The target is the ABM domain-containing protein, possibly only one domain of it, and the binder is a nanobody of 118 residues. All structures and binding effects described here are computed, not measured, and may be wrong. Residues are numbered sequentially along each chain.

Target sequence: MSQPYGFILHAKTRPEKAEAFEALFRAYVEPSRREDGCIEYHMLRDHADPTLFIFYEIWQSKAHLDVHSALPHMRAFHEQRMAFLERDFEIRLIDMLSPSSASR

Starting nanobody: QVQLVQSGGGLVQAGGSLRLSCAASVRISSINFMGWYRQAPGKQRELVADIISGGDTFYADSGKGRFTISRDNAKNTVYLQMNRLKPEDTAVYYCHAISYTREGGAAWGQGTQVTVSS

In the modelled complex, all three binder loops and part of the framework meet the target. From CDR3, Y100 lies against a greasy patch of target residues Y5, F7, L65 and I91, H96 hydrogen-bonds with R81 and D88, and A106 rests on D88. From CDR1, F33 covers S69 and H78. In CDR2, D50 forms a salt bridge with R75 and a hydrogen bond with H78, S53 hydrogen-bonds with D66, I52 touches A70, and F58 lies over R75 and E79. Framework residues Y37 and L47 reach R81 and E79. This design is the first template; each mutant is compared with the template of the moment.

## F58V + A106V

This mutant changes F58 in CDR2 and A106 in CDR3, and it is more likely to bind, by the model. V58 keeps E79 but gives up R75, while V106 still touches D88 and adds F89 and I91. The larger side chain at 106 plausibly helps by covering more nonpolar surface, though the two changes are not separated. D50 loses its salt bridge with R75. The mutant becomes the template.

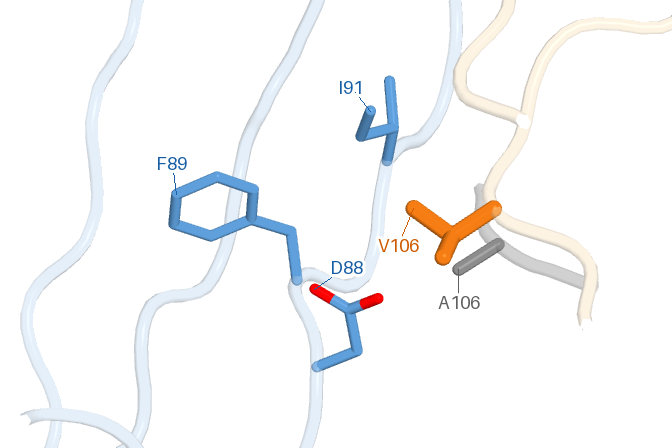
A106V beside target residues D88, F89 and I91, with the old side chain in gray, the new one in orange and the target in blue. Here and below, any dashes link polar atoms that lie close in one sampled model; only those that persist from model to model count as bonds in the text.

## I98F + Y100W

Both changes are in CDR3, and together they leave the mutant far less likely to bind, by the model. In the template, I98 touches H78, and Y100 fills the patch of F7, L65 and I91 while its backbone hydrogen-bonds with Y5. The mutant has no reliably predicted pose, so its contacts cannot be read. Two larger rings may be hard to fit here. The template stays.

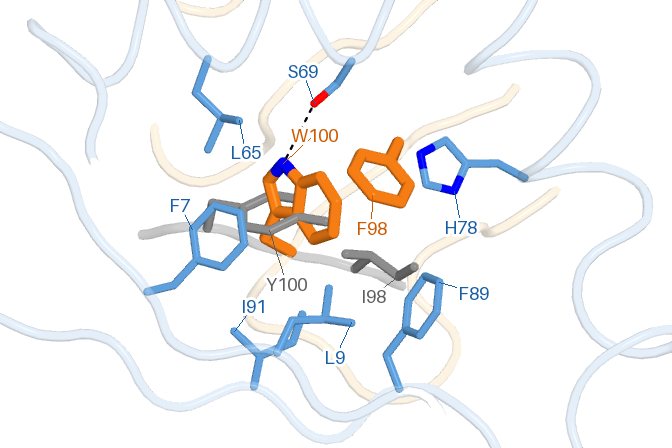
I98F + Y100W near target residues F7, L65, H78 and I91.

## V58A + I98F + Y100W

The same CDR3 pair returns with V58A in CDR2, and the modelled interaction gets much stronger. F98 reaches H78 and I91. W100 keeps its backbone hydrogen bond to Y5 and its hold on F7, L65 and I91, and adds K62 and a hydrogen bond with S69. A58 only grazes R75 and E79. Since V58A is all that separates this mutant from the previous one, the smaller residue probably makes room for the rings. It is the new template.

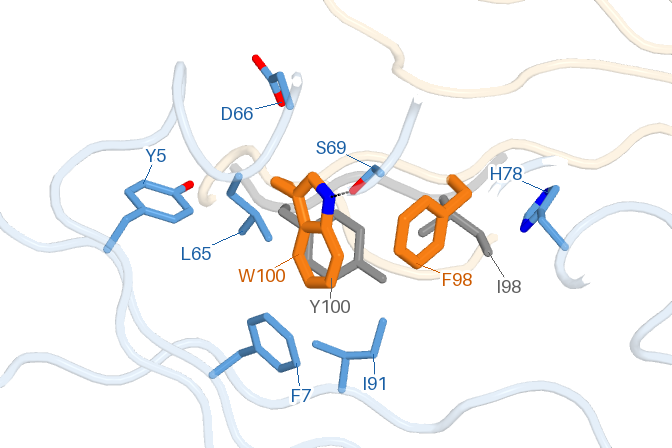
I98F + Y100W, from the mutant that also carries V58A, near target residues F7, L65, S69, H78 and I91.

## F33I

This single CDR1 change puts the mutant far behind in the prediction. The template's F33 lies against S69, R75 and H78 of the target; with I33, the model finds no pose it trusts. Isoleucine is greasy too but has no aromatic ring, so the flat ring is probably what this spot needs. The template is kept.

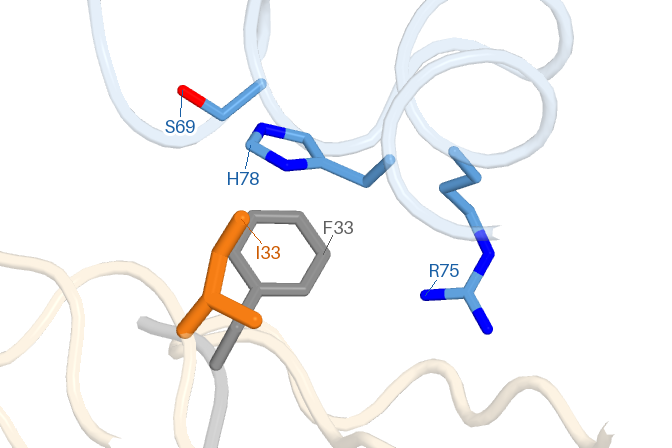
F33I beside target residues S69, R75 and H78.

## F98R

With this CDR3 change, the mutant is far less likely to bind, by the model. F98 covers H78 and I91 in the template, whereas R98 has no dependable placement. A positive charge is likely a poor substitute for a greasy ring next to I91. The template is unchanged.

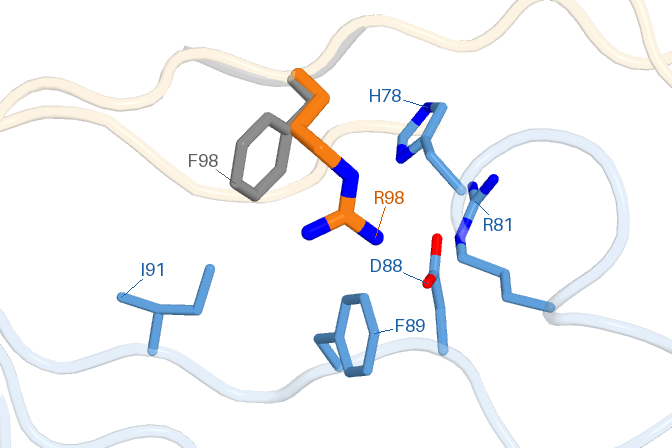
F98R laid onto the template's pose, near target residues H78, R81 and I91.

## S30R + I52L + T57V

One CDR1 change and two in CDR2 make the modelled interaction weaker, by a plain margin. The contacts hardly move: residue 30 stays at the edge of K62, residue 52 still rests on R75, and residue 57 still skims R75. R30 does bring a positive charge near the positive K62, a possible cost, but no single change can be blamed. The template stands.

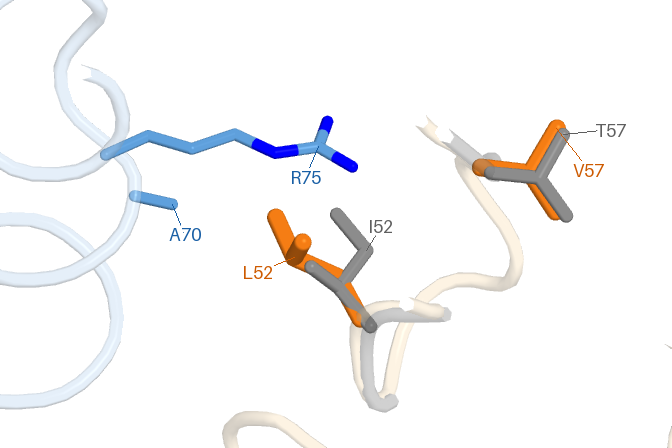
I52L and T57V beside target residues A70 and R75.

## N32S + D50Y

Changing CDR1 and CDR2 together drops the mutant far behind in the prediction. In the template, N32 hydrogen-bonds with D66, and D50 forms a salt bridge with R75 despite lying close to the like-charged E79. The mutant's pose is too uncertain to show what replaces these contacts. Tyrosine cannot supply the negative charge that pairs with R75, which may matter, but the changes are not separated. The template remains.

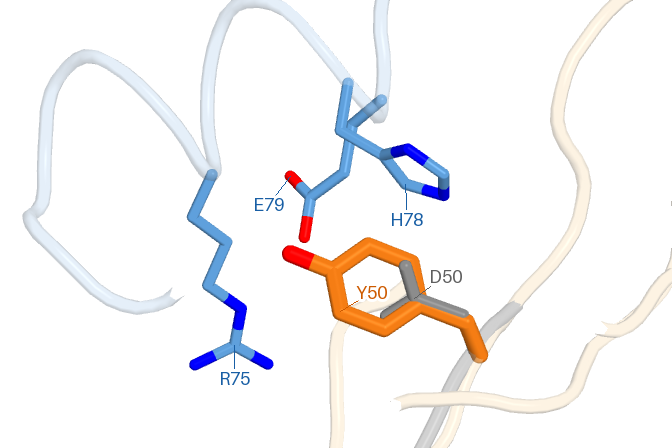
D50Y laid onto the template's pose, near target residues R75, H78 and E79.

## D56K

This CDR2 change leaves the mutant far less likely to bind, by the model. D56 lies at the fringe of R75, and K56 gains a backbone hydrogen bond to that same residue. The extra bond does not rescue it, probably because lysine sets a positive charge beside a positive arginine where an opposite charge had been. The template is retained.

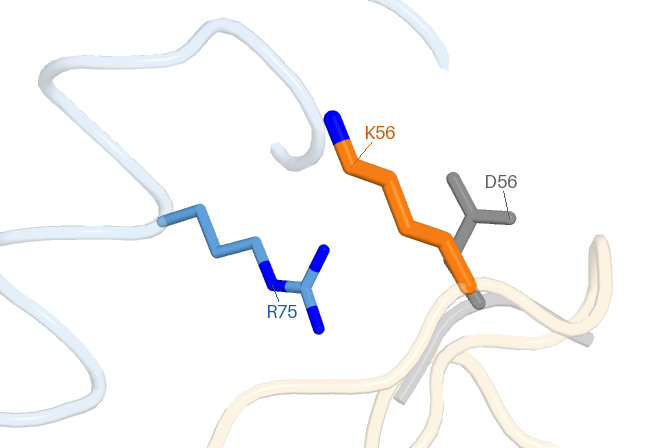
D56K beside target residue R75.

## T101S

This small CDR3 change brings the mutant out ahead in the prediction, by a plain margin. Both T101 and S101 lie only at the margin of Y5, K62 and L93, and V106 even loses its contact with F89. The contacts therefore do not explain the gain. S101 is carried forward in the new template.

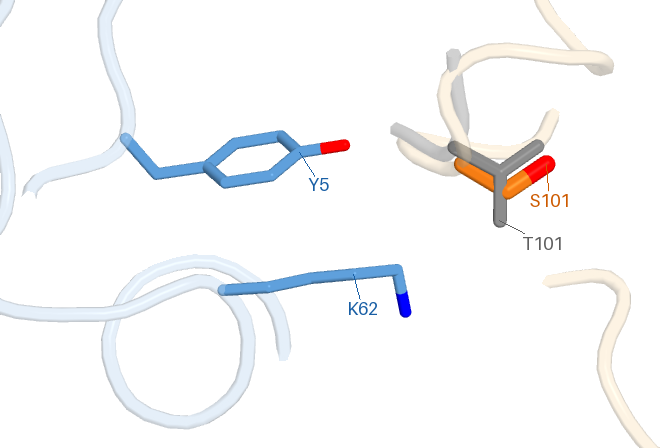
T101S beside target residues Y5 and K62.

## I51V

This CDR2 change leaves the predicted binding about the same. Neither I51 nor V51 has a steady contact with the target, and the two side chains are similar in size and greasiness, which fits a neutral result. The template keeps I51.

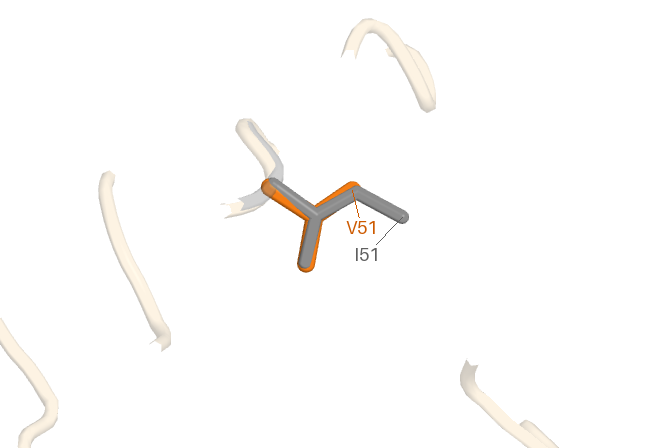
I51V in CDR2, with no target residue close enough to be drawn.

## D50E + S101L + V106I

One CDR2 change and two in CDR3 make the modelled interaction much weaker. The template has D50 paired with R75, S101 at the rim of Y5, K62 and L93, and V106 against D88. None of the replacements has a trustworthy position. All three are larger than the residues they replace, so crowding is possible, but the culprit is not isolated. The template does not change.

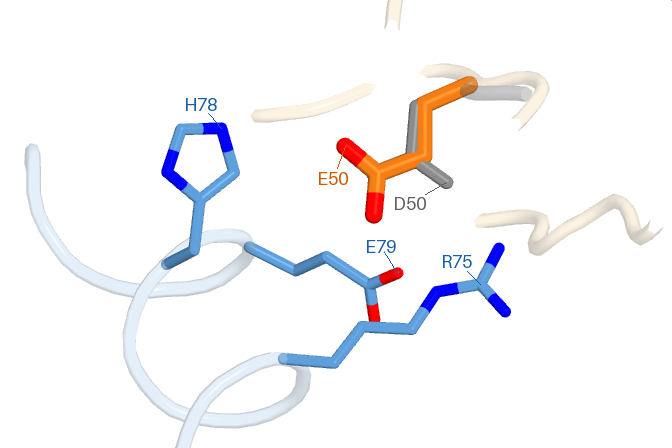
D50E laid onto the template's pose, near target residues R75, H78 and E79.

## F98W

The mutant with this CDR3 change falls far behind in the prediction. W98 keeps the template's contacts with H78 and I91 and even adds F89, so lost contact is not the explanation. The larger ring system may simply be too big for the space. F98 stays in the template.

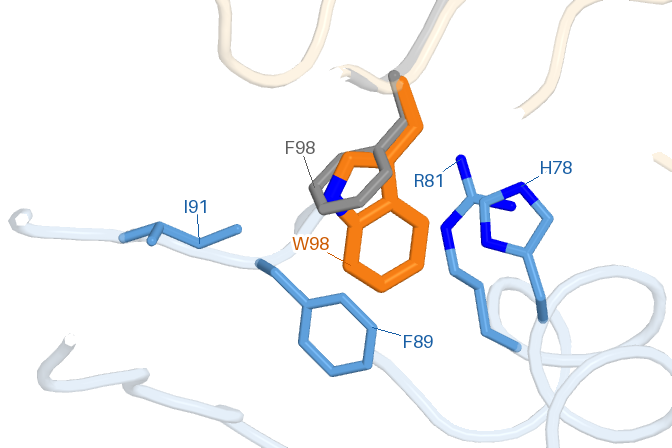
F98W beside target residues H78, F89 and I91.

## F33L

Leucine at this CDR1 position makes the mutant far less likely to bind, by the model. F33 still spans S69, R75 and H78 in the template, and L33 gives no pose worth reading. As with F33I, a greasy side chain without a ring seems not to be enough. The template holds.

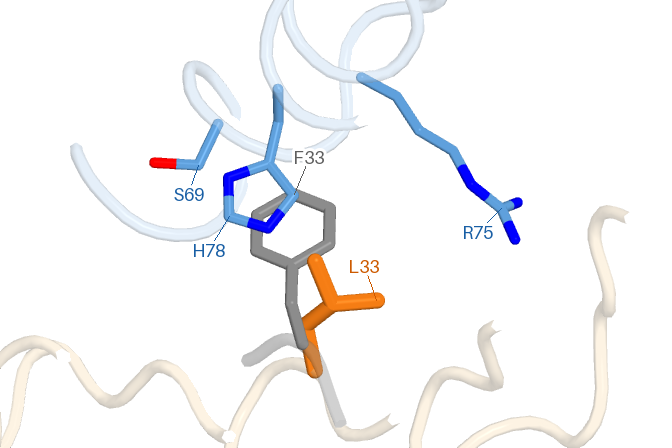
F33L laid onto the template's pose, near target residues S69, R75 and H78.

## H96Y

The modelled interaction gets much weaker with this CDR3 change. H96 hydrogen-bonds with R81 in the template; Y96 instead hydrogen-bonds with H78 and lies against it, while framework residue W108 loses its contact with D88. The new contacts probably do not make up for the lost hold on R81. H96 is kept.

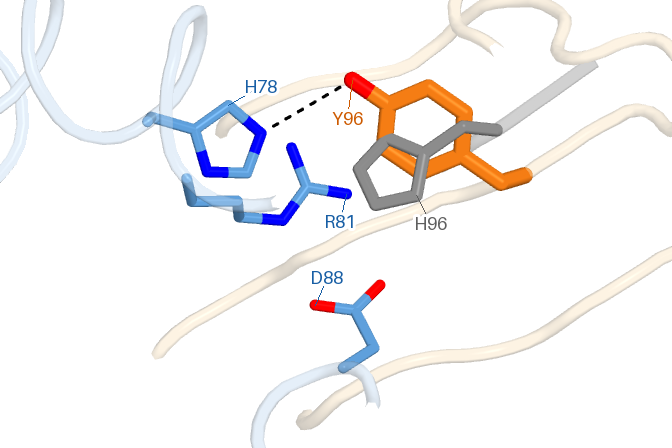
H96Y beside target residues H78, R81 and D88.

## I52D + T57V + F98Y

Two CDR2 changes and one in CDR3 put this mutant far behind in the prediction. The template's I52 rests on R75, T57 just reaches R75, and F98 covers H78 and I91. The mutant's pose cannot be relied on. Two of the changes bring polar groups to positions held by greasy side chains, a plausible cost, though the changes are not separated. The template is the same as before.

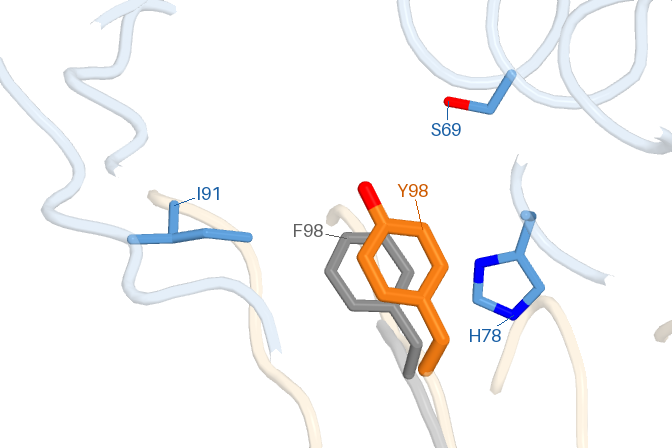
F98Y laid onto the template's pose, near target residues S69, H78 and I91.

## G104V

This CDR3 change makes the mutant more likely to bind, by the model. Neither G104 nor V104 has a steady contact with the target, but nearby V106 regains F89 and I91, while W100 gives up K62. The benefit may be indirect, with the bulkier valine altering how the loop sits. V104 enters the template.

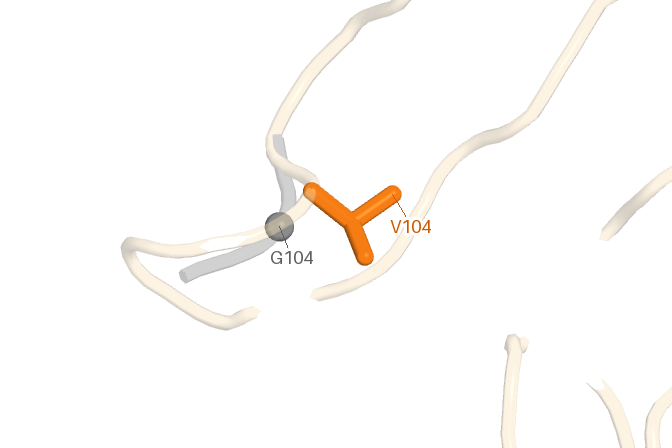
G104V in CDR3, with no target residue close enough to be drawn.

## N32L + I52W + W100Y

With one change in each CDR, the mutant comes out behind in the prediction, by a plain margin. L32 trades the hydrogen bond with D66 for a light brush against D66 and S69. W52 adds A70, H78 and a hydrogen bond with E79 to its R75 contact. Y100 keeps Y5, F7, L65 and I91 but loses L9 and the hydrogen bond with S69. F33 also lets go of S69 and R75. The losses probably outweigh what W52 gains, but no change is isolated. The template stays.

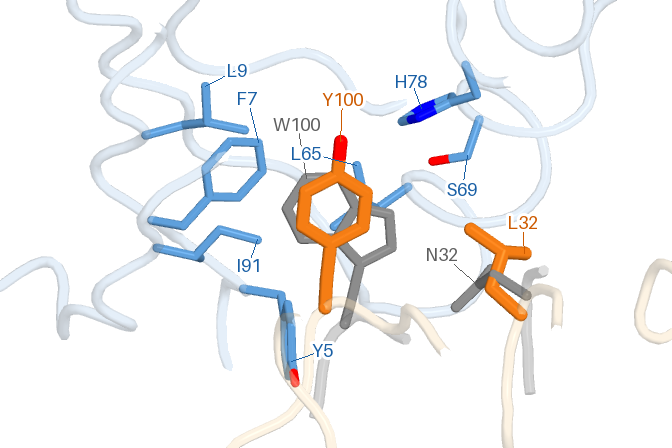
N32L and W100Y near target residues L9, L65, S69 and I91.

## The final design

The best design is the G104V mutant, which carries F58A + I98F + Y100W + T101S + G104V + A106V relative to the start. It is far more likely to bind than the starting nanobody, by the model, and its predicted interface is confident.

Final nanobody: QVQLVQSGGGLVQAGGSLRLSCAASVRISSINFMGWYRQAPGKQRELVADIISGGDTAYADSGKGRFTISRDNAKNTVYLQMNRLKPEDTAVYYCHAFSWSREVGVAWGQGTQVTVSS

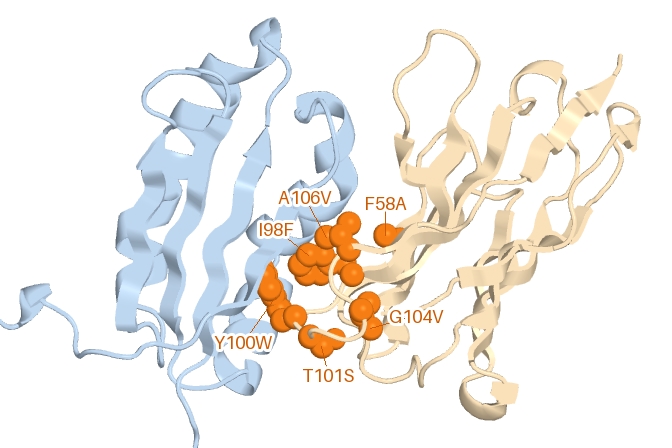
The whole final complex, with the target in pale blue, the binder in pale orange and the changed side chains as orange spheres.

## What this target wants from a binder

The predictions favor an aromatic core. Phenylalanine suits position 33, against S69, R75 and H78; isoleucine and leucine each fail there alone. Phenylalanine also suits 98, over H78 and I91, where arginine and tryptophan each fail alone. Tryptophan at 100 fills the patch of F7, L9, L65 and I91, but its benefit is seen only alongside F98 and A58. A small residue at 58 appears to be what lets those rings fit.

Around this core, the predictions favor polar partners: histidine at 96 for R81, and an acid at 56 near R75, where lysine is strongly disfavored. Asparagine at 32, aspartate at 50 and isoleucine at 52 look worth keeping, but they were changed only in combinations. Valine at 106 is supported with similar caution. Serine at 101 and valine at 104 help on their own without a clear contact to explain it, and 51 tolerates valine. What to avoid is positive charge facing R75, loss of the ring at 33, and extra bulk at 98, even when it adds contacts.